# Designing a minibinder against a bacterial short-chain dehydrogenase/reductase

Target sequence: METSLQQSKRLPSNQKVVLVTGASSGFGRAIATLLAQQGMTVFGTSRNPDTYLTNEFELLPLDVRSMDSLKACLKTILQHMNCLDVLINNAGYATFGAIEETSLTEAKAQFETNFFGVASTIQAILPIMRQQGSGHIINISSLSGLAPVPFHGYYSASKHALEAYSEALYHEVKPLNIRVSLVEPQAFNTGIQMQPPQNLMPIYDIGRQKVVGNIEDSIRTGQSPTMVAELVLQILTSSSPRLRYRAGNLAKVFHLARRLLPEPVYEQIVRYHFKLDATSSKFRPSNA

Starting binder, 91 residues: EDEEEEREKKAKVIELLIKLLEKMIILAEKFGNDDAFEEMVEKLKEKFERAFRDSSSPEELLRIIEKILEKLERKLERFFRDEDGEDFDDF

Backbone model:
């Protein structure tokens, strides 16, 4: 029986079956849209798919925090398709606030979606990819997964956990012909609204407002999320994809700064960027 | 007065470092030689470690950073004139 010869080749990229979590907006929608336009069979997900209009890919219900939701989503896909070639883990959300302002309930919720939701999805899909002898997992991380952002500490921690998890997985599944890549975007124009902490503390107001304002300005004026979608397409068409891909010049700058500069100098770059040591009247009330 | 002047000099050092890092990113993207870029990164890492350890003033740091910036600018100019710009050895 020569069944192993029948399994030897990867499908062309335009024939791939793709699952994109969190595909109703932002990076997820841009990725799912672009990949569908390339001729791939794309399934996107949302917790509430009926509230979104998509013409270019099928949108399925999924809550990454629920194994029952995961099983139902995968059952639907596998009833229509014999395989799942690509998993893009994008579902997640961002919070802001000082560590002291963020309750452990809020912190755990951050990890349930951004880290454990990704881990659960991968654990459900890995047996499928292993039996196929092929697969590609792309985890959408963040600049915050490389460089902790003050007043973004639990979000940064959840993305650092994803970075460590993904690197371990990369080494484990490489002999199984399963690829793993991380995309590490800075702020892009996605329309994302960050979740505030429920209990604000006035002692943190100035620092929090400087950092949150910087990030919100970066989102508002940022590049289109289609740049991240184009990067994902490049990763999927590469014959030898890398583990890590930074998206945006700021993400690349912080990465290089951390590699090149002594730690005290890097600390000053972070404080400079977020204006954390500005003592002059650069912040003014907006009553004019 | 002296504290404000010192703050300005330190801020200028940080500003130039950011510009330098941005130029390095442009070089990496245009030249496409990952091994040569990684060699440049290692050479610059050593140079910065020595400069920040041994430098006696922000002015000395500015001079070092400006010199590196000039080298990066020249390499980018050579690339845009269709010259081979893969040589990162002169840092």

The site lay near the target's C-terminus, a mostly helical surface where hydrophobic residues such as Leu256, Leu260, Ile269 and Tyr272 ran alongside the charged Lys252 and Arg259. Below, residues numbered above 240 are the target's, and all others are the binder's.

All structures and effects on binding were computed, not measured, and reflect how a structure prediction model judged the interface.

## Round 1: E15D + E29R + E38S + F52W

In helix 1, Glu15 grazed Tyr272 and Glu29 formed a salt bridge with Lys252. In helix 2, Glu38 paired with Arg259 and Phe52 rested on Pro262 and Val265.

Predicted binding was far weaker than for the starting design, with no reliable pose. Removing two acidic partners of positively charged target residues was a plausible cause.

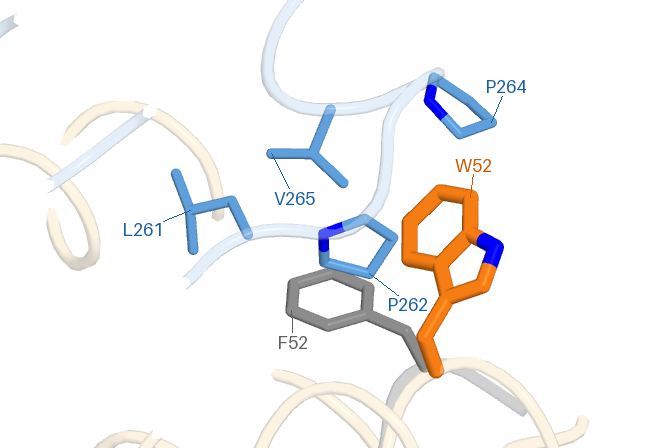
Binder mutation F52W beside Leu261, Pro262, Pro264 and Val265, with the old side chain gray, the new one orange and target residues blue. Here and below, any dashes link polar atoms that lie close in one sampled model; only those that persist from model to model count as bonds in the text.

## Round 2: L17F + K45E + F48V + E49A

Leu17 in helix 1 touched Leu261. Along helix 2, Lys45 lay against Leu260, Phe48 covered Leu260 and Leu261, and Glu49 brushed Pro262.

The variant was predicted to bind much more weakly and could not be placed with confidence. Changing side-chain sizes around the two target leucines may have spoiled the fit.

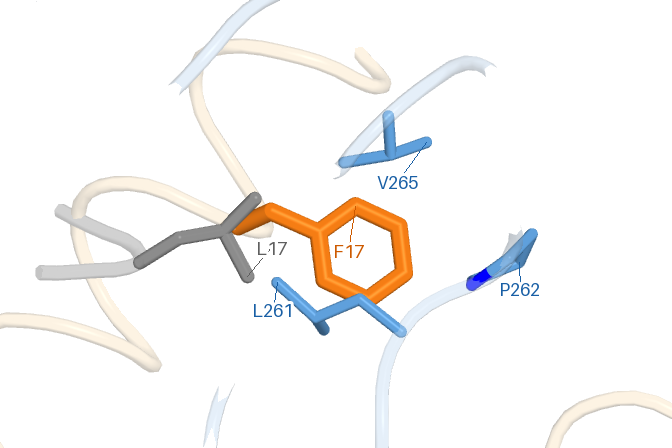
L17F near the target's Leu261, Pro262 and Val265.

## Round 3: I14R + E38Y + K45A + F48Y

Ile14 in helix 1 sat against Gln268, Ile269 and Tyr272. Glu38 bridged to Arg259, while Lys45 and Phe48 shared Leu260.

Predicted binding was again far weaker, leaving the pose uncertain. A charge at the largely hydrophobic contact of position 14 may have been costly, as may the removal of Glu38.

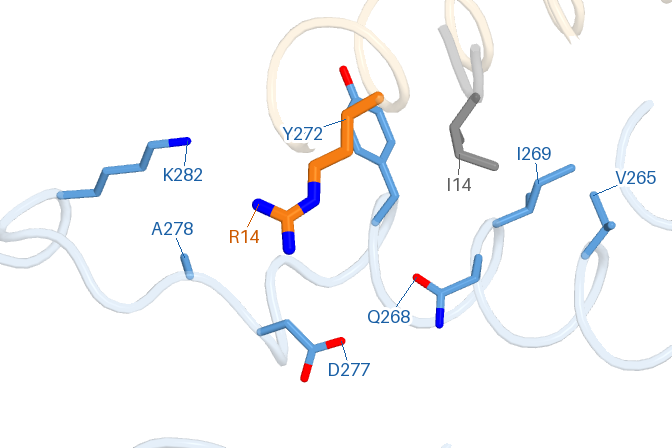
I14R, overlaid on the earlier pose, near the target's Gln268, Ile269 and Tyr272.

## Round 4: V13S + I14L

Val13 had no steady target contact, whereas its neighbor Ile14 met Gln268, Ile269 and Tyr272.

This pair was predicted to bind more tightly and became the working design. Leu14 kept the same partners and Ser13 had none, but the pose shifted. Leu17 gained Ile269, Glu22 reached Val253 and Glu42 bridged to Arg259, while Leu21 left Val253 and both Met24 and Lys45 lost packing against Leu260. Leucine's different branching may have reseated the helix, although the two mutations were not tested separately.

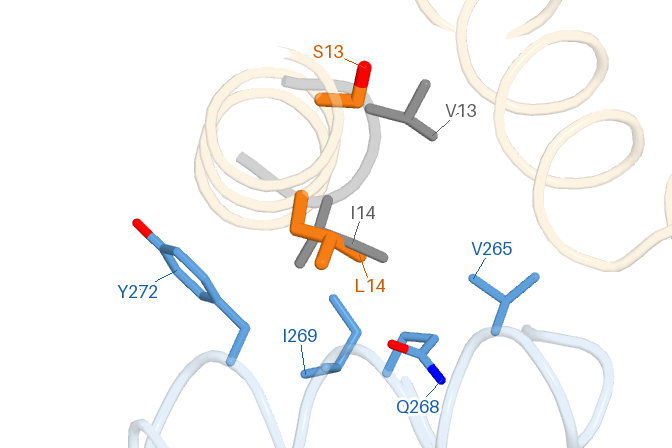
I14L and V13S with the target's Val265, Gln268, Ile269 and Tyr272.

## Round 5: L17M + F52I

Leu17 now touched Leu261 and Ile269, and Phe52 lay on Pro262 and Pro264.

The model predicted much weaker binding than for the working design and found no dependable pose. Aromatic rings stack well on proline, so losing Phe52 may have mattered, as may the flexibility of methionine.

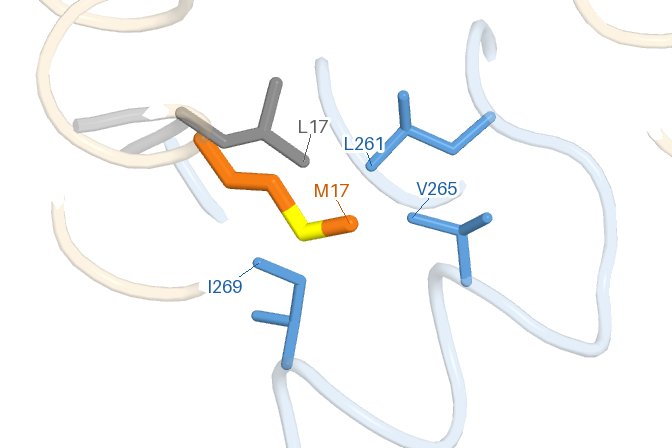
L17M, superimposed on the earlier pose, with the target's Leu261, Val265 and Ile269.

## Round 6: E4F + L62S

Glu4 in helix 1 had no lasting target contact, and Leu62 in helix 3 only skimmed Val265.

Predicted binding was far weaker. Neither new residue held onto the target. Elsewhere, Ile25 and Phe37 left Leu256 and Glu22 left Val253, while Leu21 and Met24 gained contacts. These exchanges did not readily explain so large a drop.

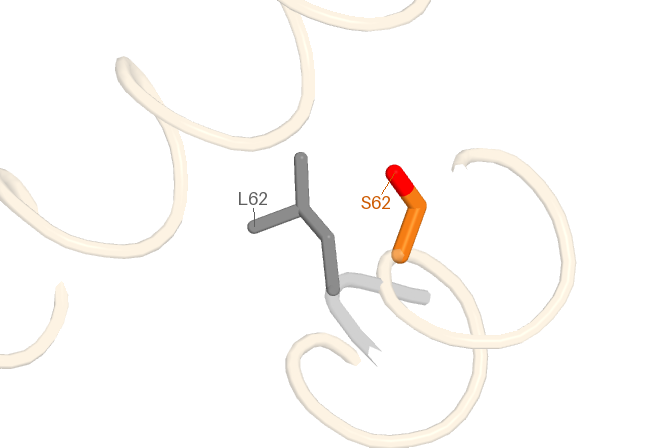
L62S, with the old binder overlaid on the new pose and no target residue near enough to draw.

## Round 7: E4Y + A11W + F37V + P58Y

In helix 1, Glu4 was free of the target and Ala11 touched Tyr272. Phe37 in helix 2 covered Leu256, and Pro58 in helix 3 grazed Pro264.

The result was predicted to bind far more weakly. In a shifted pose, Tyr4 reached Arg284, Trp11 met Arg271, Tyr272 and Asp277, and Leu21 regained Val253. However, Val37 and Tyr58 made no steady contact, and Leu21, Leu44 and Leu61 lost Leu256, Leu260 and Pro262, respectively. Gains at the edge apparently could not replace central packing.

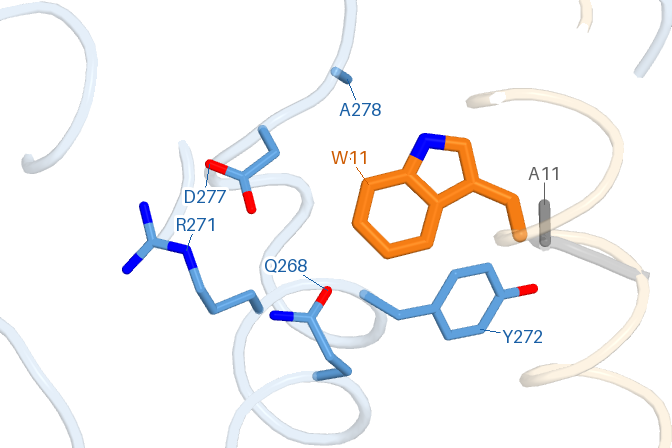
A11W near the target's Arg271, Tyr272 and Asp277.

## Round 8: I18L + E38D + V41Y + L61V

Ile18 in helix 1 contacted Ile269 and Tyr272. In helix 2, Glu38 paired with Arg259 and Val41 nestled against Leu256 and Arg259. Leu61 in helix 3 met Pro262 and Val265.

Predicted binding became much weaker, and no pose was trustworthy. Tyrosine may have crowded valine's space, and aspartate, though still acidic, had a shorter reach.

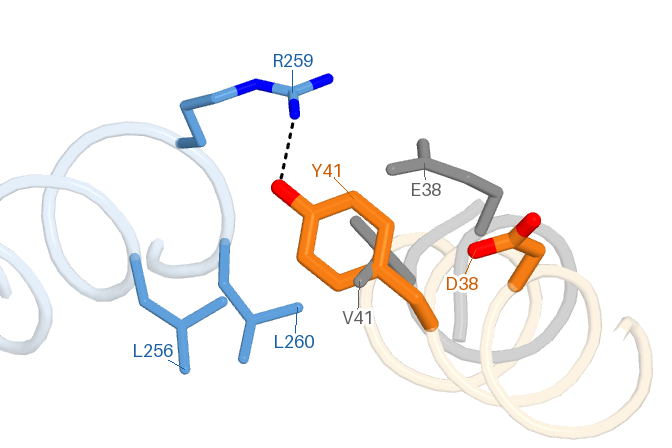
V41Y and E38D beside the target's Leu256, Arg259 and Leu260.

## Round 9: A11Q + E15K + L17I + I18M

All four positions lay in helix 1. Ala11, Glu15 and Ile18 surrounded Tyr272, Ile18 also touched Ile269, and Leu17 met Leu261 and Ile269.

Predicted binding was stronger, and all four mutations joined the working design. Gln11 and Lys15 stayed on Tyr272, while Ile17 only brushed its partners. Met18 kept both contacts and added Phe254. Its longer reach offered a likely explanation, but no variant isolated it.

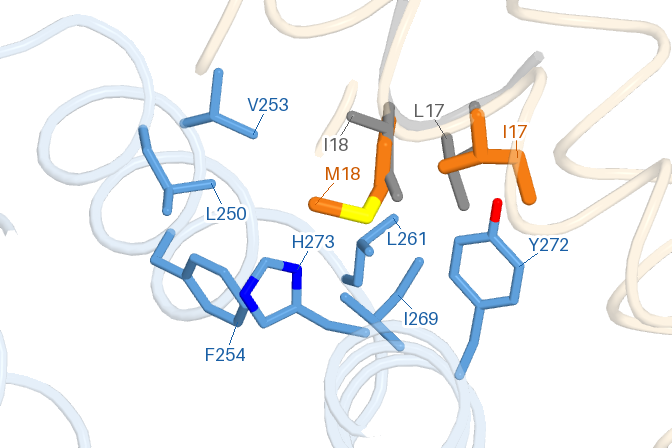
I18M and L17I among the target's Phe254, Leu261, Ile269 and Tyr272.

## Round 10: M18P + E22L + F37Y + L62N

Met18 spanned Phe254, Ile269 and Tyr272, and Glu22 touched Val253. Phe37 lay on Leu256, while Leu62 skimmed Val265 and Gln268.

This variant was predicted to bind more weakly. Pro18 retained only Ile269, Tyr37 barely reached Leu256 and Asn62 had no steady partner. Leu22 added Asn249 and Lys45 regained Leu260, but helix 3 lost packing at Leu61 and Ile65. Proline, short and unfavorable within helices, probably contributed.

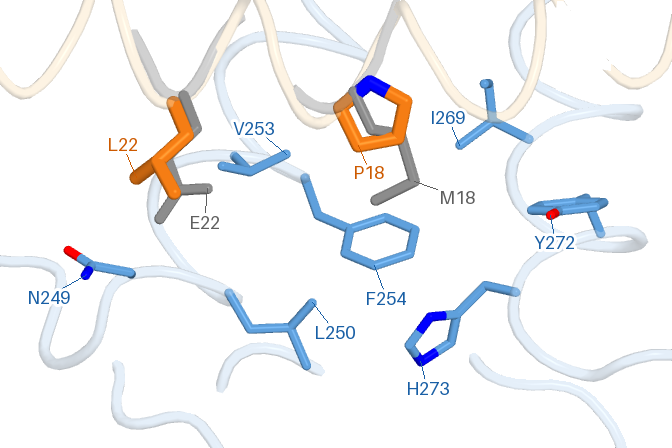
M18P and E22L near the target's Asn249, Val253, Phe254, Ile269 and Tyr272.

## Round 11: E8D + E22R + E38F + L61V

Glu8 in helix 1 had no steady partner. Glu22 touched Val253, Glu38 bridged to Arg259, and Leu61 covered Pro262 and Val265.

Weaker binding was predicted. Asp8 remained free and Arg22 kept Val253, but Phe38 made no steady contact and Val61 merely grazed Val265. Met18 traded Tyr272 for Val253, and Ile65 gained Leu261. The missing salt bridge and shorter side chain at 61 were likely costs.

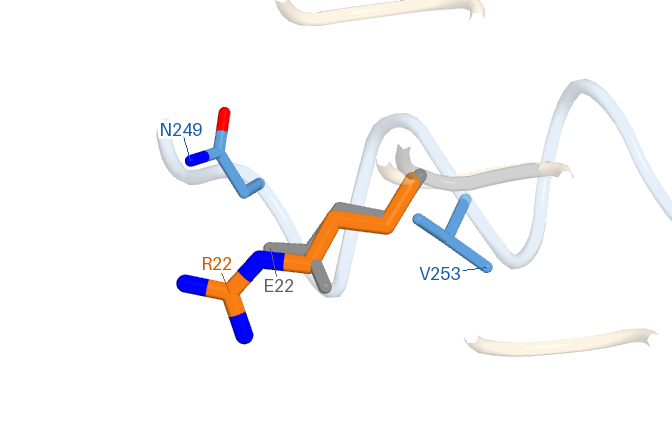
E22R beside the target's Asn249 and Val253.

## Round 12: E4L + L61F

Glu4 made no steady target contact, while Leu61 sat on Pro262 and Val265.

Predicted binding was weaker. Leu4 stayed free and Phe61 kept both partners, yet Phe48 lost Pro262 and Ile65 lost Pro262 and Val265. The larger ring may have displaced its neighbors.

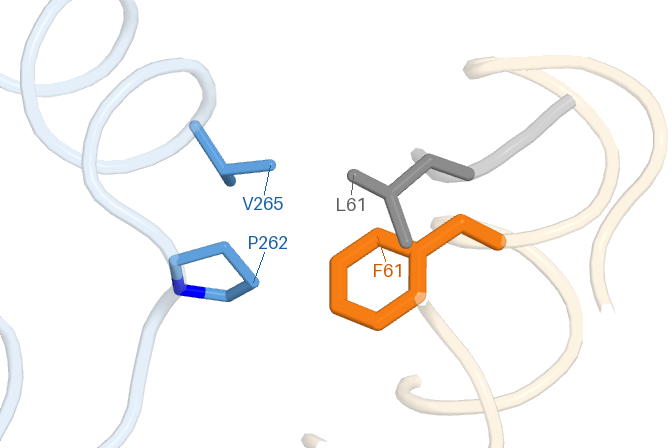
L61F against the target's Pro262 and Val265.

## Round 13: E8Y + K15W + K45Y + F48I

Glu8 was free of the target, and Lys15 lay on Tyr272. Lys45 brushed Arg259 and Leu260, while Phe48 spanned Leu260, Leu261 and Pro262.

The design was predicted to bind far more weakly, without a credible pose. Losing the broad Phe48 contact was one possible cause, and the added bulk elsewhere was another.

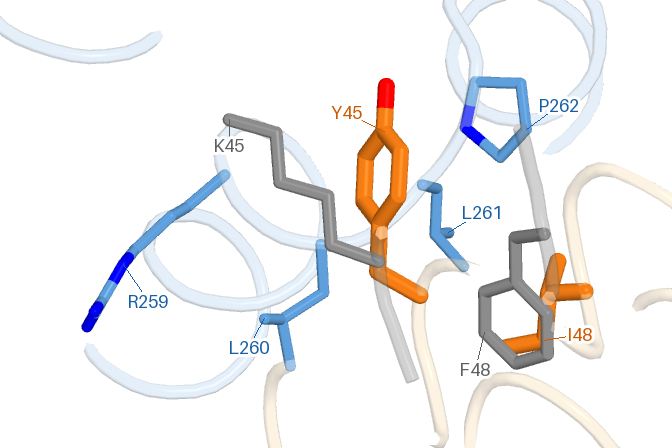
F48I and K45Y along the target's Arg259, Leu260, Leu261 and Pro262.

## Round 14: I25W + E38V

Ile25 in helix 1 fitted against Lys252, Val253 and Leu256, and Glu38 paired with Arg259.

Much weaker predicted binding followed. Trp25 kept only Lys252, and Val38 had no steady contact. Leu21 also left Leu256, and Lys10 lost its hydrogen bond and packing with Gln268. Tryptophan may have pried helix 1 away, compounding the lost salt bridge.

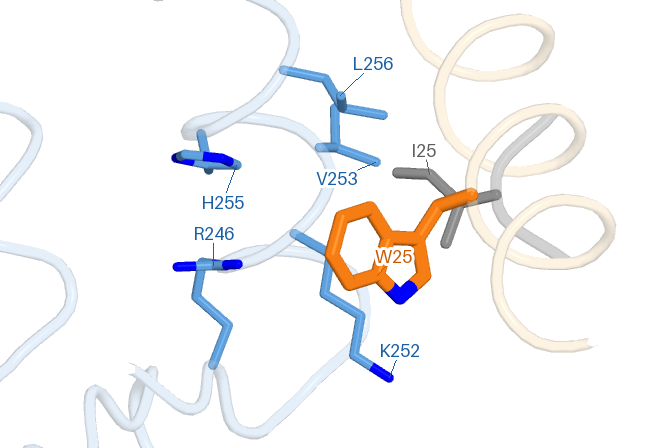
I25W near the target's Lys252, Val253 and Leu256.

## Round 15: L14H + K45I

Leu14 contacted Gln268, Ile269 and Tyr272, while Lys45 lightly touched Arg259 and Leu260.

Predicted binding was far weaker, and the pose was unresolved. Like arginine earlier, histidine may have been too polar for position 14. However, both variants also replaced Lys45, so the cause remained open.

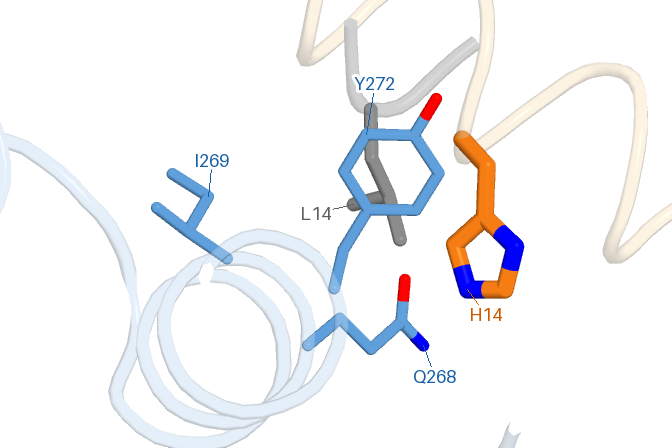
L14H beside the target's Gln268, Ile269 and Tyr272.

## The resulting design

The best design came from round 9 and carried A11Q + V13S + I14L + E15K + L17I + I18M. It was predicted to bind more tightly than the starting binder, with a confidently modelled interface.

Final sequence: EDEEEEREKKQKSLKLIMKLLEKMIILAEKFGNDDAFEEMVEKLKEKFERAFRDSSSPEELLRIIEKILEKLERKLERFFRDEDGEDFDDF

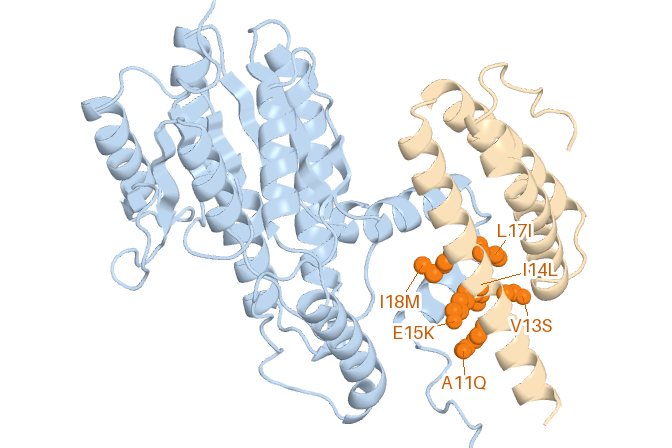
The final complex, with the target pale blue, the binder pale orange and side chains that differ from the start as orange spheres.

## What this target wants from a binder

The predictions favored a continuous hydrophobic face with well-matched side-chain sizes. On helix 1, this meant Leu14 and Met18 against Ile269 and Tyr272, with Met18 also reaching Phe254, and the aliphatic Leu21 and Ile25 against Leu256. Polar residues fitted at the margin, where Gln11 and Lys15 flanked Tyr272 and Lys10 hydrogen-bonded to Gln268.

On helix 2, Phe37 and Val41 covered Leu256, Leu44 and Phe48 met Leu260, and Phe52 lay over Pro262 and Pro264. Helix 3 supplied the medium-sized Leu61 and Ile65 for Pro262 and Val265. Glutamates matched the target's positive charges, Glu29 for Lys252 and Glu38 and Glu42 for Arg259.

The predictions argued against polar residues at 14, proline at 18, bulky rings at 25 or 41, and resizing Leu61. Every variant that replaced Glu38, Lys45, Phe48, Phe52 or Leu62 also had weaker predicted binding. Because mutations always came in groups, these were patterns, and the effect of any one position remained an inference.